# Fitting a minibinder to a bacterial lipoprotein domain

A lysine on a loop marks one side of this binding site, next to a stretch of strands where hydrophobic and charged residues mix. The target is a bacterial ABC-type transport auxiliary lipoprotein component domain-containing protein, and the binder is a helical miniprotein of 64 residues. All structures here are computed, so every effect on binding is a prediction rather than a measurement.

Target sequence: MLSVLAGCGYYFPHVYTGPARAIYMPTWKNQTNQLDLDTKLYRSLTLWFQKSSSIEITKTKENADLILAGEIMSIDLPSLSYNVDARATSVKINLMVRFVLKDLKSGEIVWEEPGRLWTQDYAIGSGGVISVDNENRALENIIEDMSEQIYIGSLSRLRRKALKKDEEAKKGQPAATPLPHTTSPAPAAR

Starting binder: NEEDRPLDETDELFKEVALRFMKENIPYEEFARAEAFLLDPKLTAAQFRKWMAENWSKYVAARQ

The predicted pose of the binder on its target:
């Protein structure tokens, strides 16, 4: 029985814990010729979000409080280019994505990246020849780094949103929550 | 068939976000043309994905 791990206030300088939220993460759209990118990214994102105690992954939008939707817009791989400088000591992978995190209950867009570029340099092996193995490792690193940043960025924004909502509720309540007027966006007792 | 399918939930979300971004970041004439195309009730998922592939990177680059 590990119920101790679920309690808020388990560690006093504990992050604020609102109710657990269910997140729906459809497989990302893939606009590139690089098959498997969407699958690799979905797997990496899933592993990151499974680490959270405040968010649970759900398989359907109908059960979700949140949706994280994304699209792989383009990728540039040096191994597929004849334009790599033969004297270069490093080369770049460029991965362009877009994504949005939306609160399905409120309709609020929590985070949007209309086009975000991730870049990874890697060293060219001895003799200046591009190694497919080095490129594959760099691609895995981009996917992992991007997934981590999306995970951390999502949790951070959701926590900030929850804290702001709590502050708004306090102001409304101590400032004499008005009798049922059309001007109040939130009735008491909800 | 796949060419005739309507936008799915993810595509609708991306359309919503694209329209909001363009309204704030590109000239009204260009936005109005994009809006008319994207809000056509006959828009298919294939047409939407093609439009995104051909146009969206340009608008994002203009922002940066």
């Amino acid at each position: 029985m590990l119920s101790v791990l679920a309690g808020c206030g388990y560690y006093f300088p504990h992050v604020y814990t609102g109710p657990a939220r269910a997140i729906y993460m459809p497989t990302w759209k893939n606009q590139t010729n690089q098959l498997d990118l969407d699958t690799k990214l979905y797997r990496s994102l899933t592993l990151w979000f499974q680490k959270s105690s405040s968010i649970e992954i759900t398989k359907t939008k109908e059960n979700a409080d949140l949706i994280l939707a994304g699209e792989i817009m383009s990728i540039d791989l040096p191994s597929l280019s004849y334009n790599v400088d033969a004297r270069a000591t490093s080369v770049k992978i460029n991965l362009m994505v877009r994504f949005v995190l939306k609160d399905l209950k409120s309709g609020e867009i929590v985070w949007e990246e209309p086009g975000r570029l991730w870049t990874q340099d890697y060293a060219i092996g001895s003799g200046g020849v591009i190694s497919v193995d080095n490129e594959n490792r760099a691609l895995e690193n981009i996917i992992e780094d991007m997934s981590e940043q999306i995970y951390i960025g999502s949790l951070s924004r959701l926590r900030r949103k929850a804290l702001k909502k709590d502050e708004e509720a306090k102001k409304g309540q101590p400032a004499a929550t008005p009798l049922p007027h059309t001007t109040s966006p939130a009735p008491a007792a909800r | 068939n796949e060419e005739d399918r309507p936008l799915d939930e993810t595509d609708e979300l991306f359309k919503e976000v694209a329209l909001r971004f363009m309204k704030e970041n590109i000239p009204y004439e260009e936005f109005a043309r994009a809006e008319a195309f994207l809000l056509d009730p006959k828009l298919t998922a294939a047409q939407f994905r093609k439009w995104m592939a051909e146009n969206w990177s340009k608008y994002v680059a203009a922002r940066q």

The binder meets the target mainly through helix 1, with further contacts from helix 3. Each variant is built on the best design so far and compared with it.

## Helix 1 and the loop before it

D8A together with V17F is predicted to bind worse. Binder D8, in the loop before helix 1, forms a salt bridge with that lysine, target K29, while V17 rests against target V100 and E112. Alanine removes the charge and phenylalanine may crowd the strands, but the variant has no reliable pose, and the two effects cannot be separated.

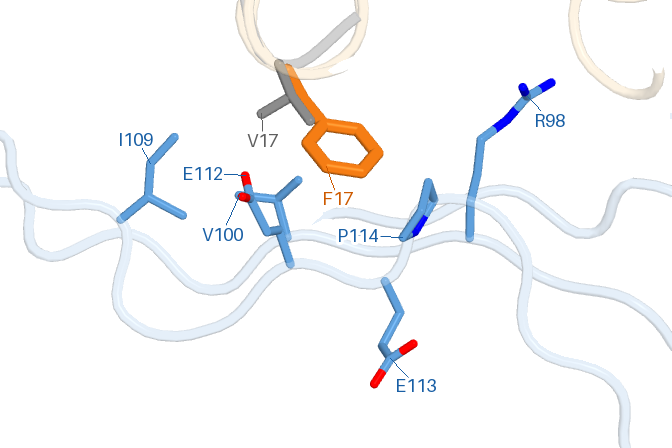
V17F near target V100, I109 and E112, with the old side chain in gray, the new one in orange and target residues in blue. These views use one predicted model apiece and draw its polar contacts as dashes; the text goes by what most predictions agree on, which may be fewer bonds.

Pairing D8N with A53L also reduces predicted binding. Asparagine keeps roughly the shape of aspartate but lacks the charge that pairs with target K29. Binder A53, in helix 3, has no steady target contact to lose, although the larger leucine could still share the blame.

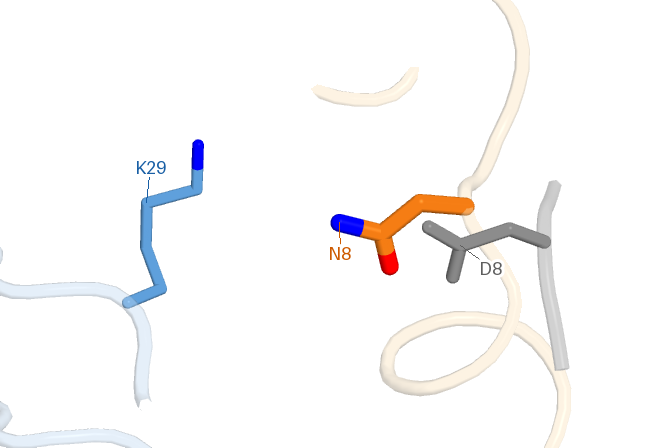
D8N beside target K29.

L13W plus V17N is predicted to diminish binding. Binder L13 nestles among target I67, V100 and K102, one helical turn from V17. Tryptophan may be too bulky and asparagine too polar for this largely hydrophobic patch, though the model cannot place the variant with confidence.

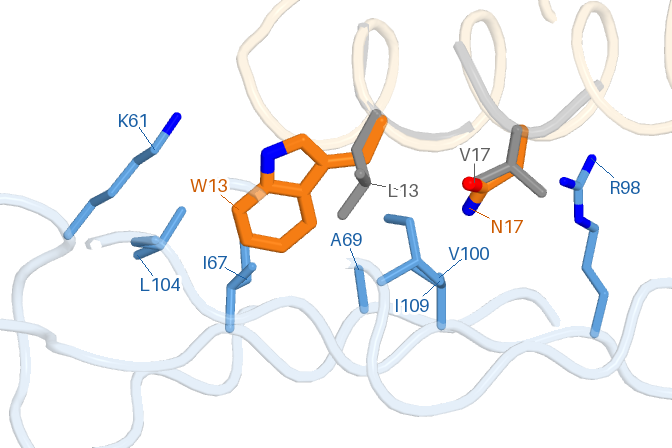
L13W and V17N laid onto the earlier pose, near target I67, A69, V100 and I109.

With T10L alone, predicted binding is reduced. The threonine sits early in helix 1, against target K29. No dependable pose emerges for leucine, which suggests limited room or a preference for a small, partly polar side chain.

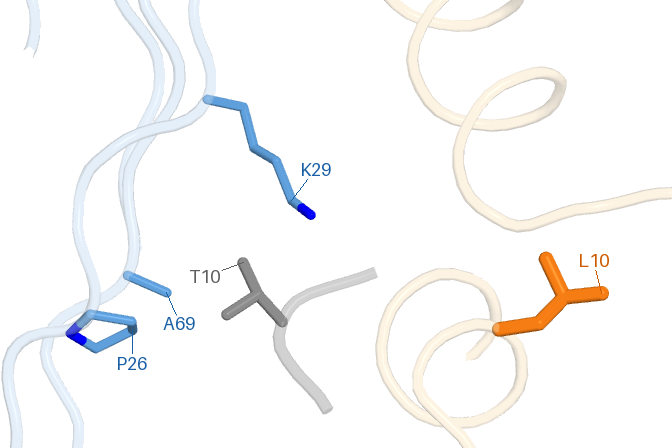
T10L laid onto the earlier pose, with target P26, K29 and A69.

## Around the target's P114 loop

W56L leaves predicted binding about unchanged. In helix 3, the tryptophan lies against target P114 and hydrogen-bonds to its backbone, whereas leucine touches target M73. Binder Y59 takes up contact with P114, which may compensate, and binder R20 loses contact with target I109. The mutation is not carried forward.

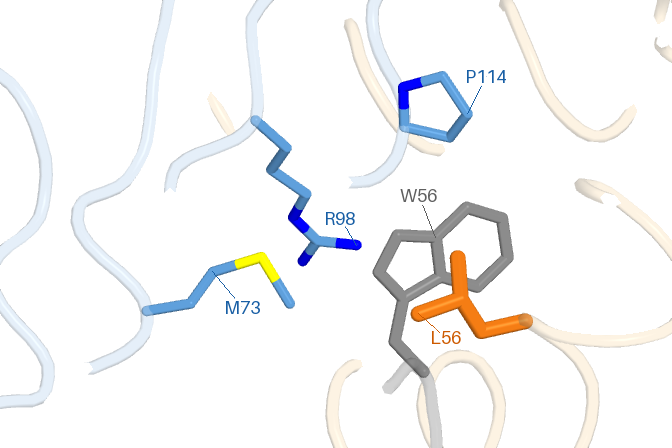
W56L among target M73, R98 and P114.

E12K with F21Y makes little difference to predicted binding. Neither original helix 1 residue holds a steady target contact, the new lysine makes none, and the tyrosine only grazes target P114. Binder E9 meanwhile trades its hydrogen bond to target Y24 for a salt bridge with target K61. Neither mutation is kept.

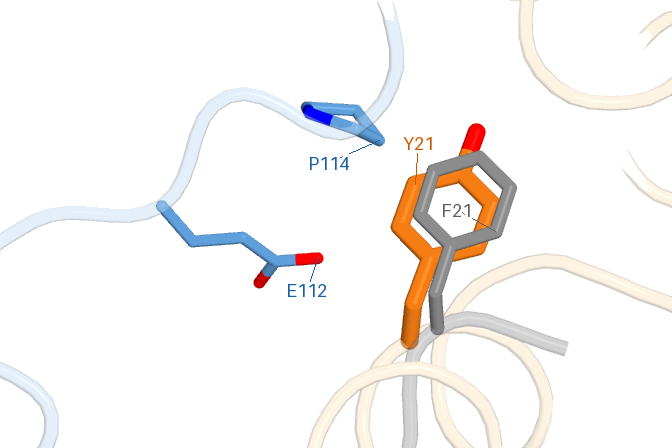
F21Y near target E112 and P114.

## The middle of helix 1

V17N on its own is predicted to bind worse. Valine offers a nonpolar surface to target V100 and the carbon stem of E112. The variant's pose is uncertain, but burying an amide there probably costs hydrogen bonds to water. This mutation could therefore explain at least part of the earlier loss with L13W.

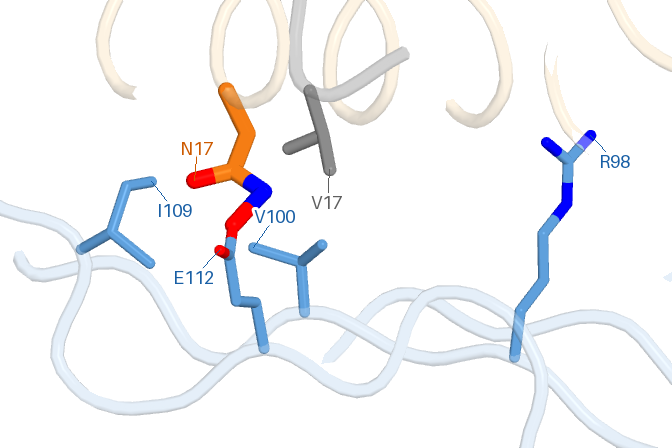
V17N facing target R98, V100, I109 and E112.

Predicted binding falls when F14S is combined with A18Y. The binder's F14 ring lies across target G70, E71 and R98, where glycine's lack of a side chain plausibly leaves it room. Serine cannot cover that surface. Binder A18 has no lasting contact, and any cost of tyrosine there is not isolated.

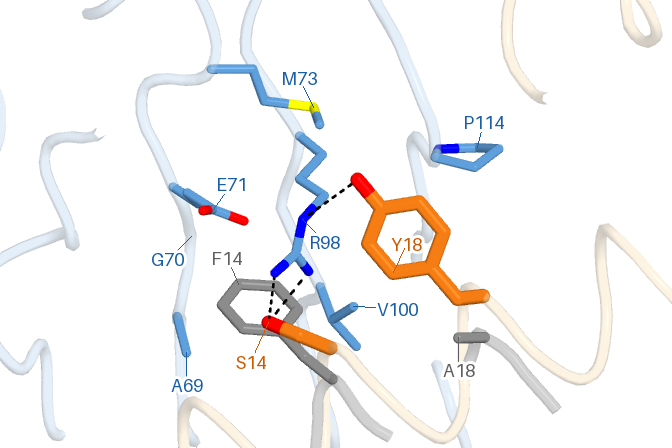
F14S and A18Y with target G70, E71, M73, R98 and P114.

## The binder's tail

R63N leaves predicted binding essentially where it was. This arginine near the C-terminus only brushes target P114, and asparagine makes no steady contact, so little seems to be at stake. The starting binder remains the best design so far.

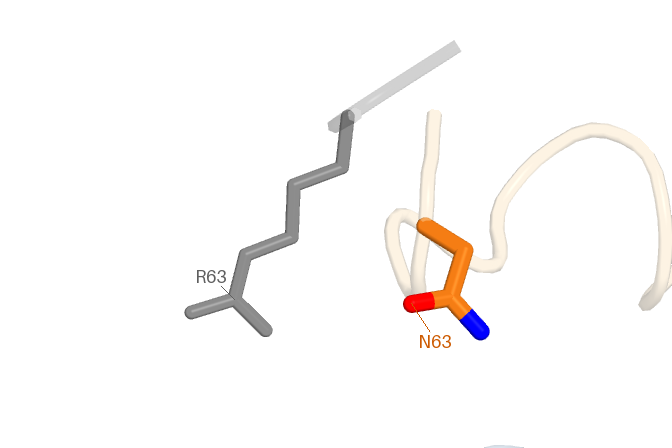
R63N with the old binder laid onto the new pose and no target residue close enough to draw.

## The start of helix 1

D8T is predicted to diminish binding. Threonine cannot form the salt bridge to target K29, and the model finds no convincing pose. All three variants that neutralize position 8 fare worse, and this single mutation is the clearest sign that the charge helps the starting binder.

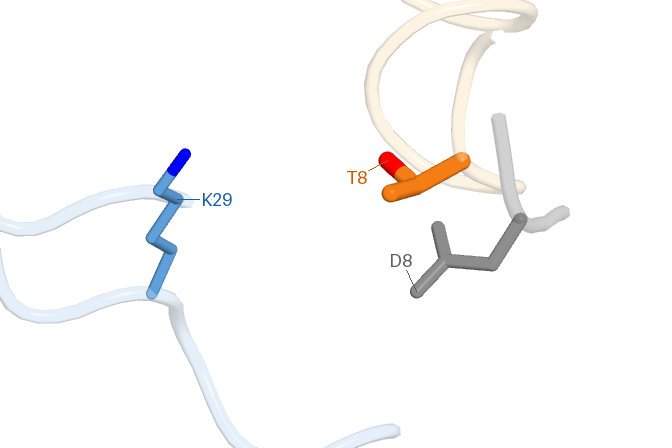
D8T next to target K29.

D11E improves predicted binding. Aspartate already forms a salt bridge with target K29, and glutamate keeps it while also resting against the lysine. The extra methylene probably allows a closer fit with the same charge. D11E is carried forward.

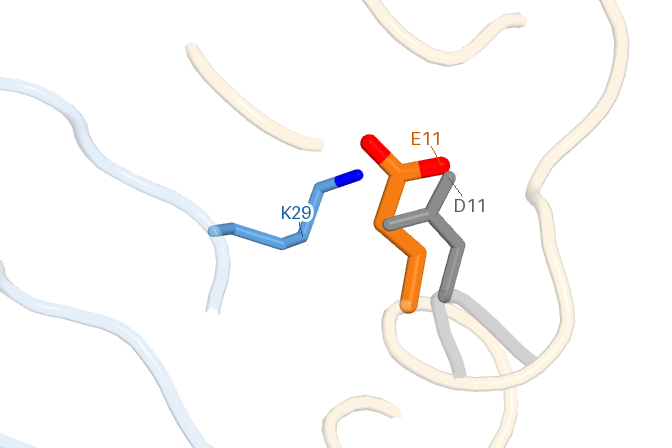
D11E alongside target K29.

Adding E9I is predicted to boost binding further. Glutamate touches and hydrogen-bonds to target Y24, whereas isoleucine settles against target K61 and I67. This likely extends the hydrophobic contact that binder L13 makes with I67. The gain comes even though binder W56 loses its backbone hydrogen bond to target P114, and the best design so far now carries E9I and D11E.

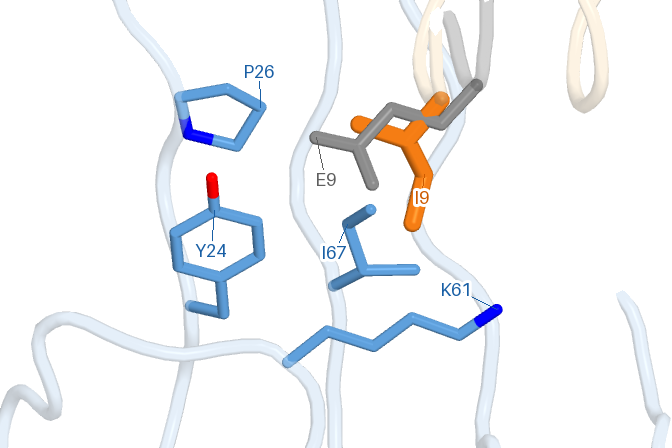
E9I among target Y24, P26, K61 and I67.

T10Y is predicted to bind far worse. In the best design so far, the threonine fits against both target K29 and A69. The tyrosine variant cannot be placed reliably, but as with leucine, too much bulk is a reasonable explanation.

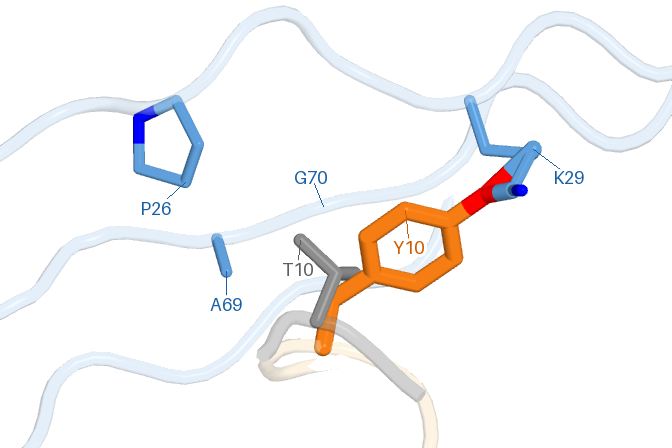
T10Y near target P26, K29, A69 and G70.

## The strands around target G70

F14V sharply reduces predicted binding. The phenylalanine at this stage spans target G70, E71, R98, F99 and V100. Valine is hydrophobic too, but short and branched, so the position appears to need the reach and flat face of a ring.

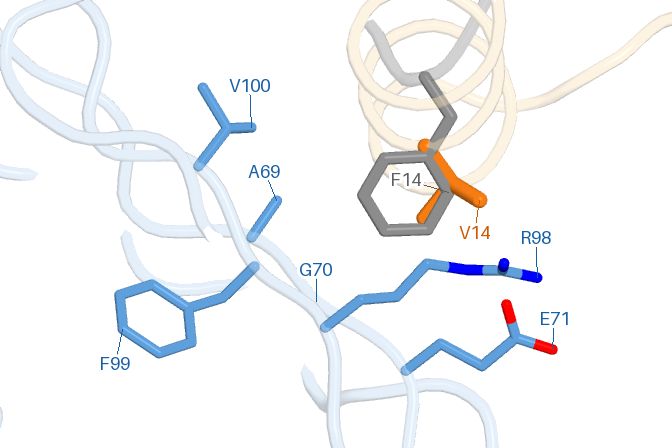
F14V over target G70, E71, R98, F99 and V100.

A large drop in predicted binding also follows F14D. Aspartate gives up the same ring contacts and would put a negative charge near target E71. Target R98 is a conceivable partner, but no trustworthy pose supports that pairing.

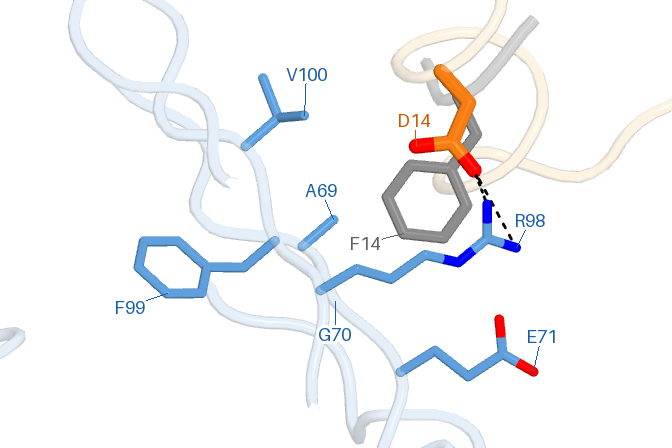
F14D with target G70, E71, R98 and V100.

Together, F14Y and E16L are predicted to bind much worse. Tyrosine adds a hydroxyl to a closely surrounded ring, while leucine removes the salt bridge between binder E16 and target K102. Either could be responsible, since neither is tested alone and the variant's pose is unresolved.

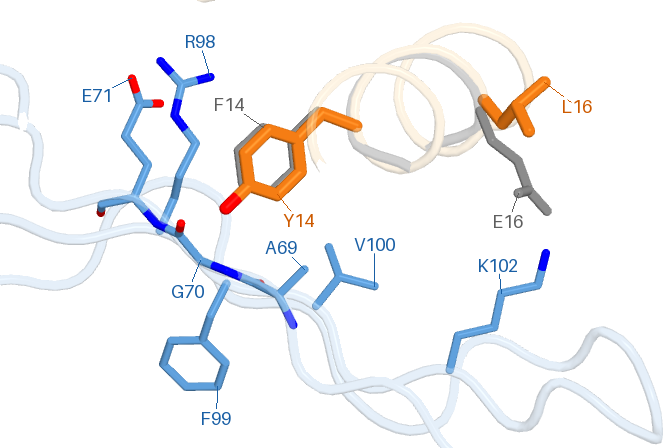
F14Y and E16L laid onto the earlier pose, near target G70, E71, R98, V100 and K102.

## The surface around target E112 and P114

R20N combined with F21R greatly improves predicted binding. Binder R20 lies against target I109 and hydrogen-bonds to the backbone of G107, whereas asparagine only skims I109. Position 21 goes from no steady contact to an arginine that presses against target E112 and P114 and forms a salt bridge with E112.

That new charge pair is the likeliest source of the gain, and it fits the lack of benefit in the variant with tyrosine there, but neither mutation is isolated. Other contacts shift too. Binder E16 takes over from V17 against target I109, and binder R49 moves against target K29 despite their like charges, while D8 and T10 lose their contacts with that lysine. Both mutations are kept.

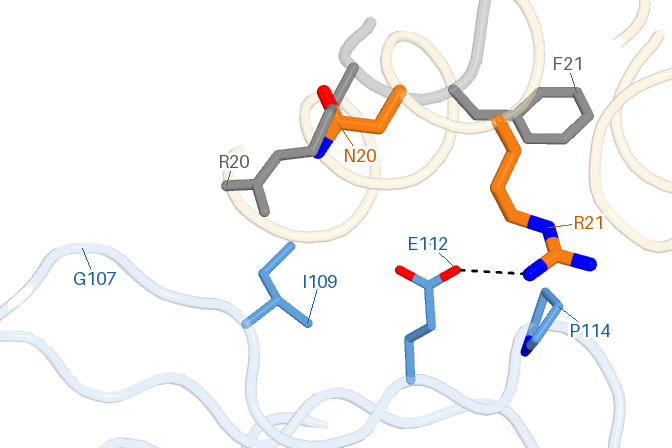
R20N and F21R with target G107, I109, E112 and P114.

On this background, W56V is predicted to diminish binding severely. Tryptophan covers target R98 and P114 and again hydrogen-bonds to the P114 backbone, while valine makes no steady contact. Binder D8, T10 and E11 regain contacts with target K29 as R49 leaves it, evidently without making up the loss. Leucine may have been tolerated earlier because it still reached the target and had help from binder Y59, though that was a different background.

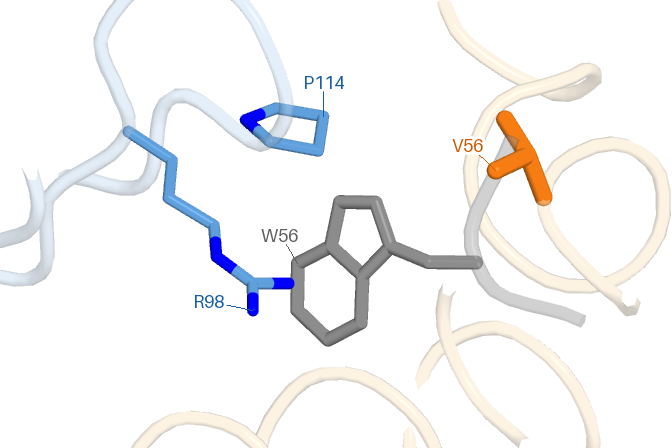
W56V beside target R98 and P114.

## The whole interface

The best design overall carries E9I, D11E, R20N and F21R, and it is predicted to bind far better than the starting binder, with a confidently modeled interface.

Final binder: NEEDRPLDITEELFKEVALNRMKENIPYEEFARAEAFLLDPKLTAAQFRKWMAENWSKYVAARQ

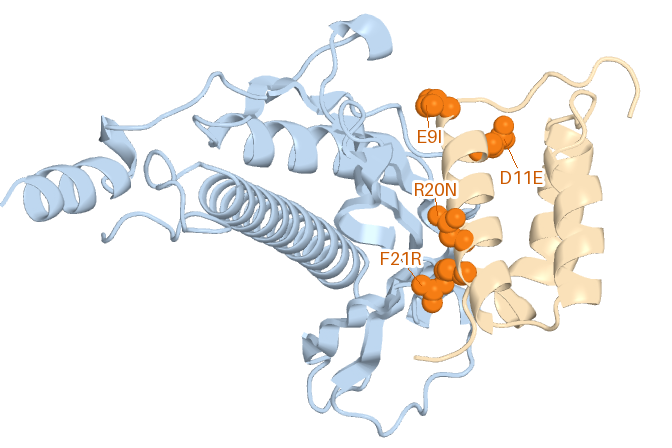
The final complex, with the target in pale blue, the binder in pale orange and side chains that differ from the start as orange spheres.

The predictions favor a hydrophobic stripe along binder helix 1: I9 and L13 against target I67, phenylalanine at 14 over target G70, and valine at 17 against target V100. Position 10 does best with the compact threonine beside target A69. Complementary charges flank the stripe, with binder E16 pairing with target K102 and binder R21 with target E112. From helix 3, the favored side chain at 56 is one large enough to reach the target, as tryptophan does at R98 and P114.

Acidic residues at binder positions 8 and 11 help near target K29 in the earlier designs, with glutamate preferred at 11, although neither salt bridge is a steady feature of the final model. The predictions argue against bulk at position 10, small or charged replacements at 14, a polar amide at 17, and shortening 56 to valine.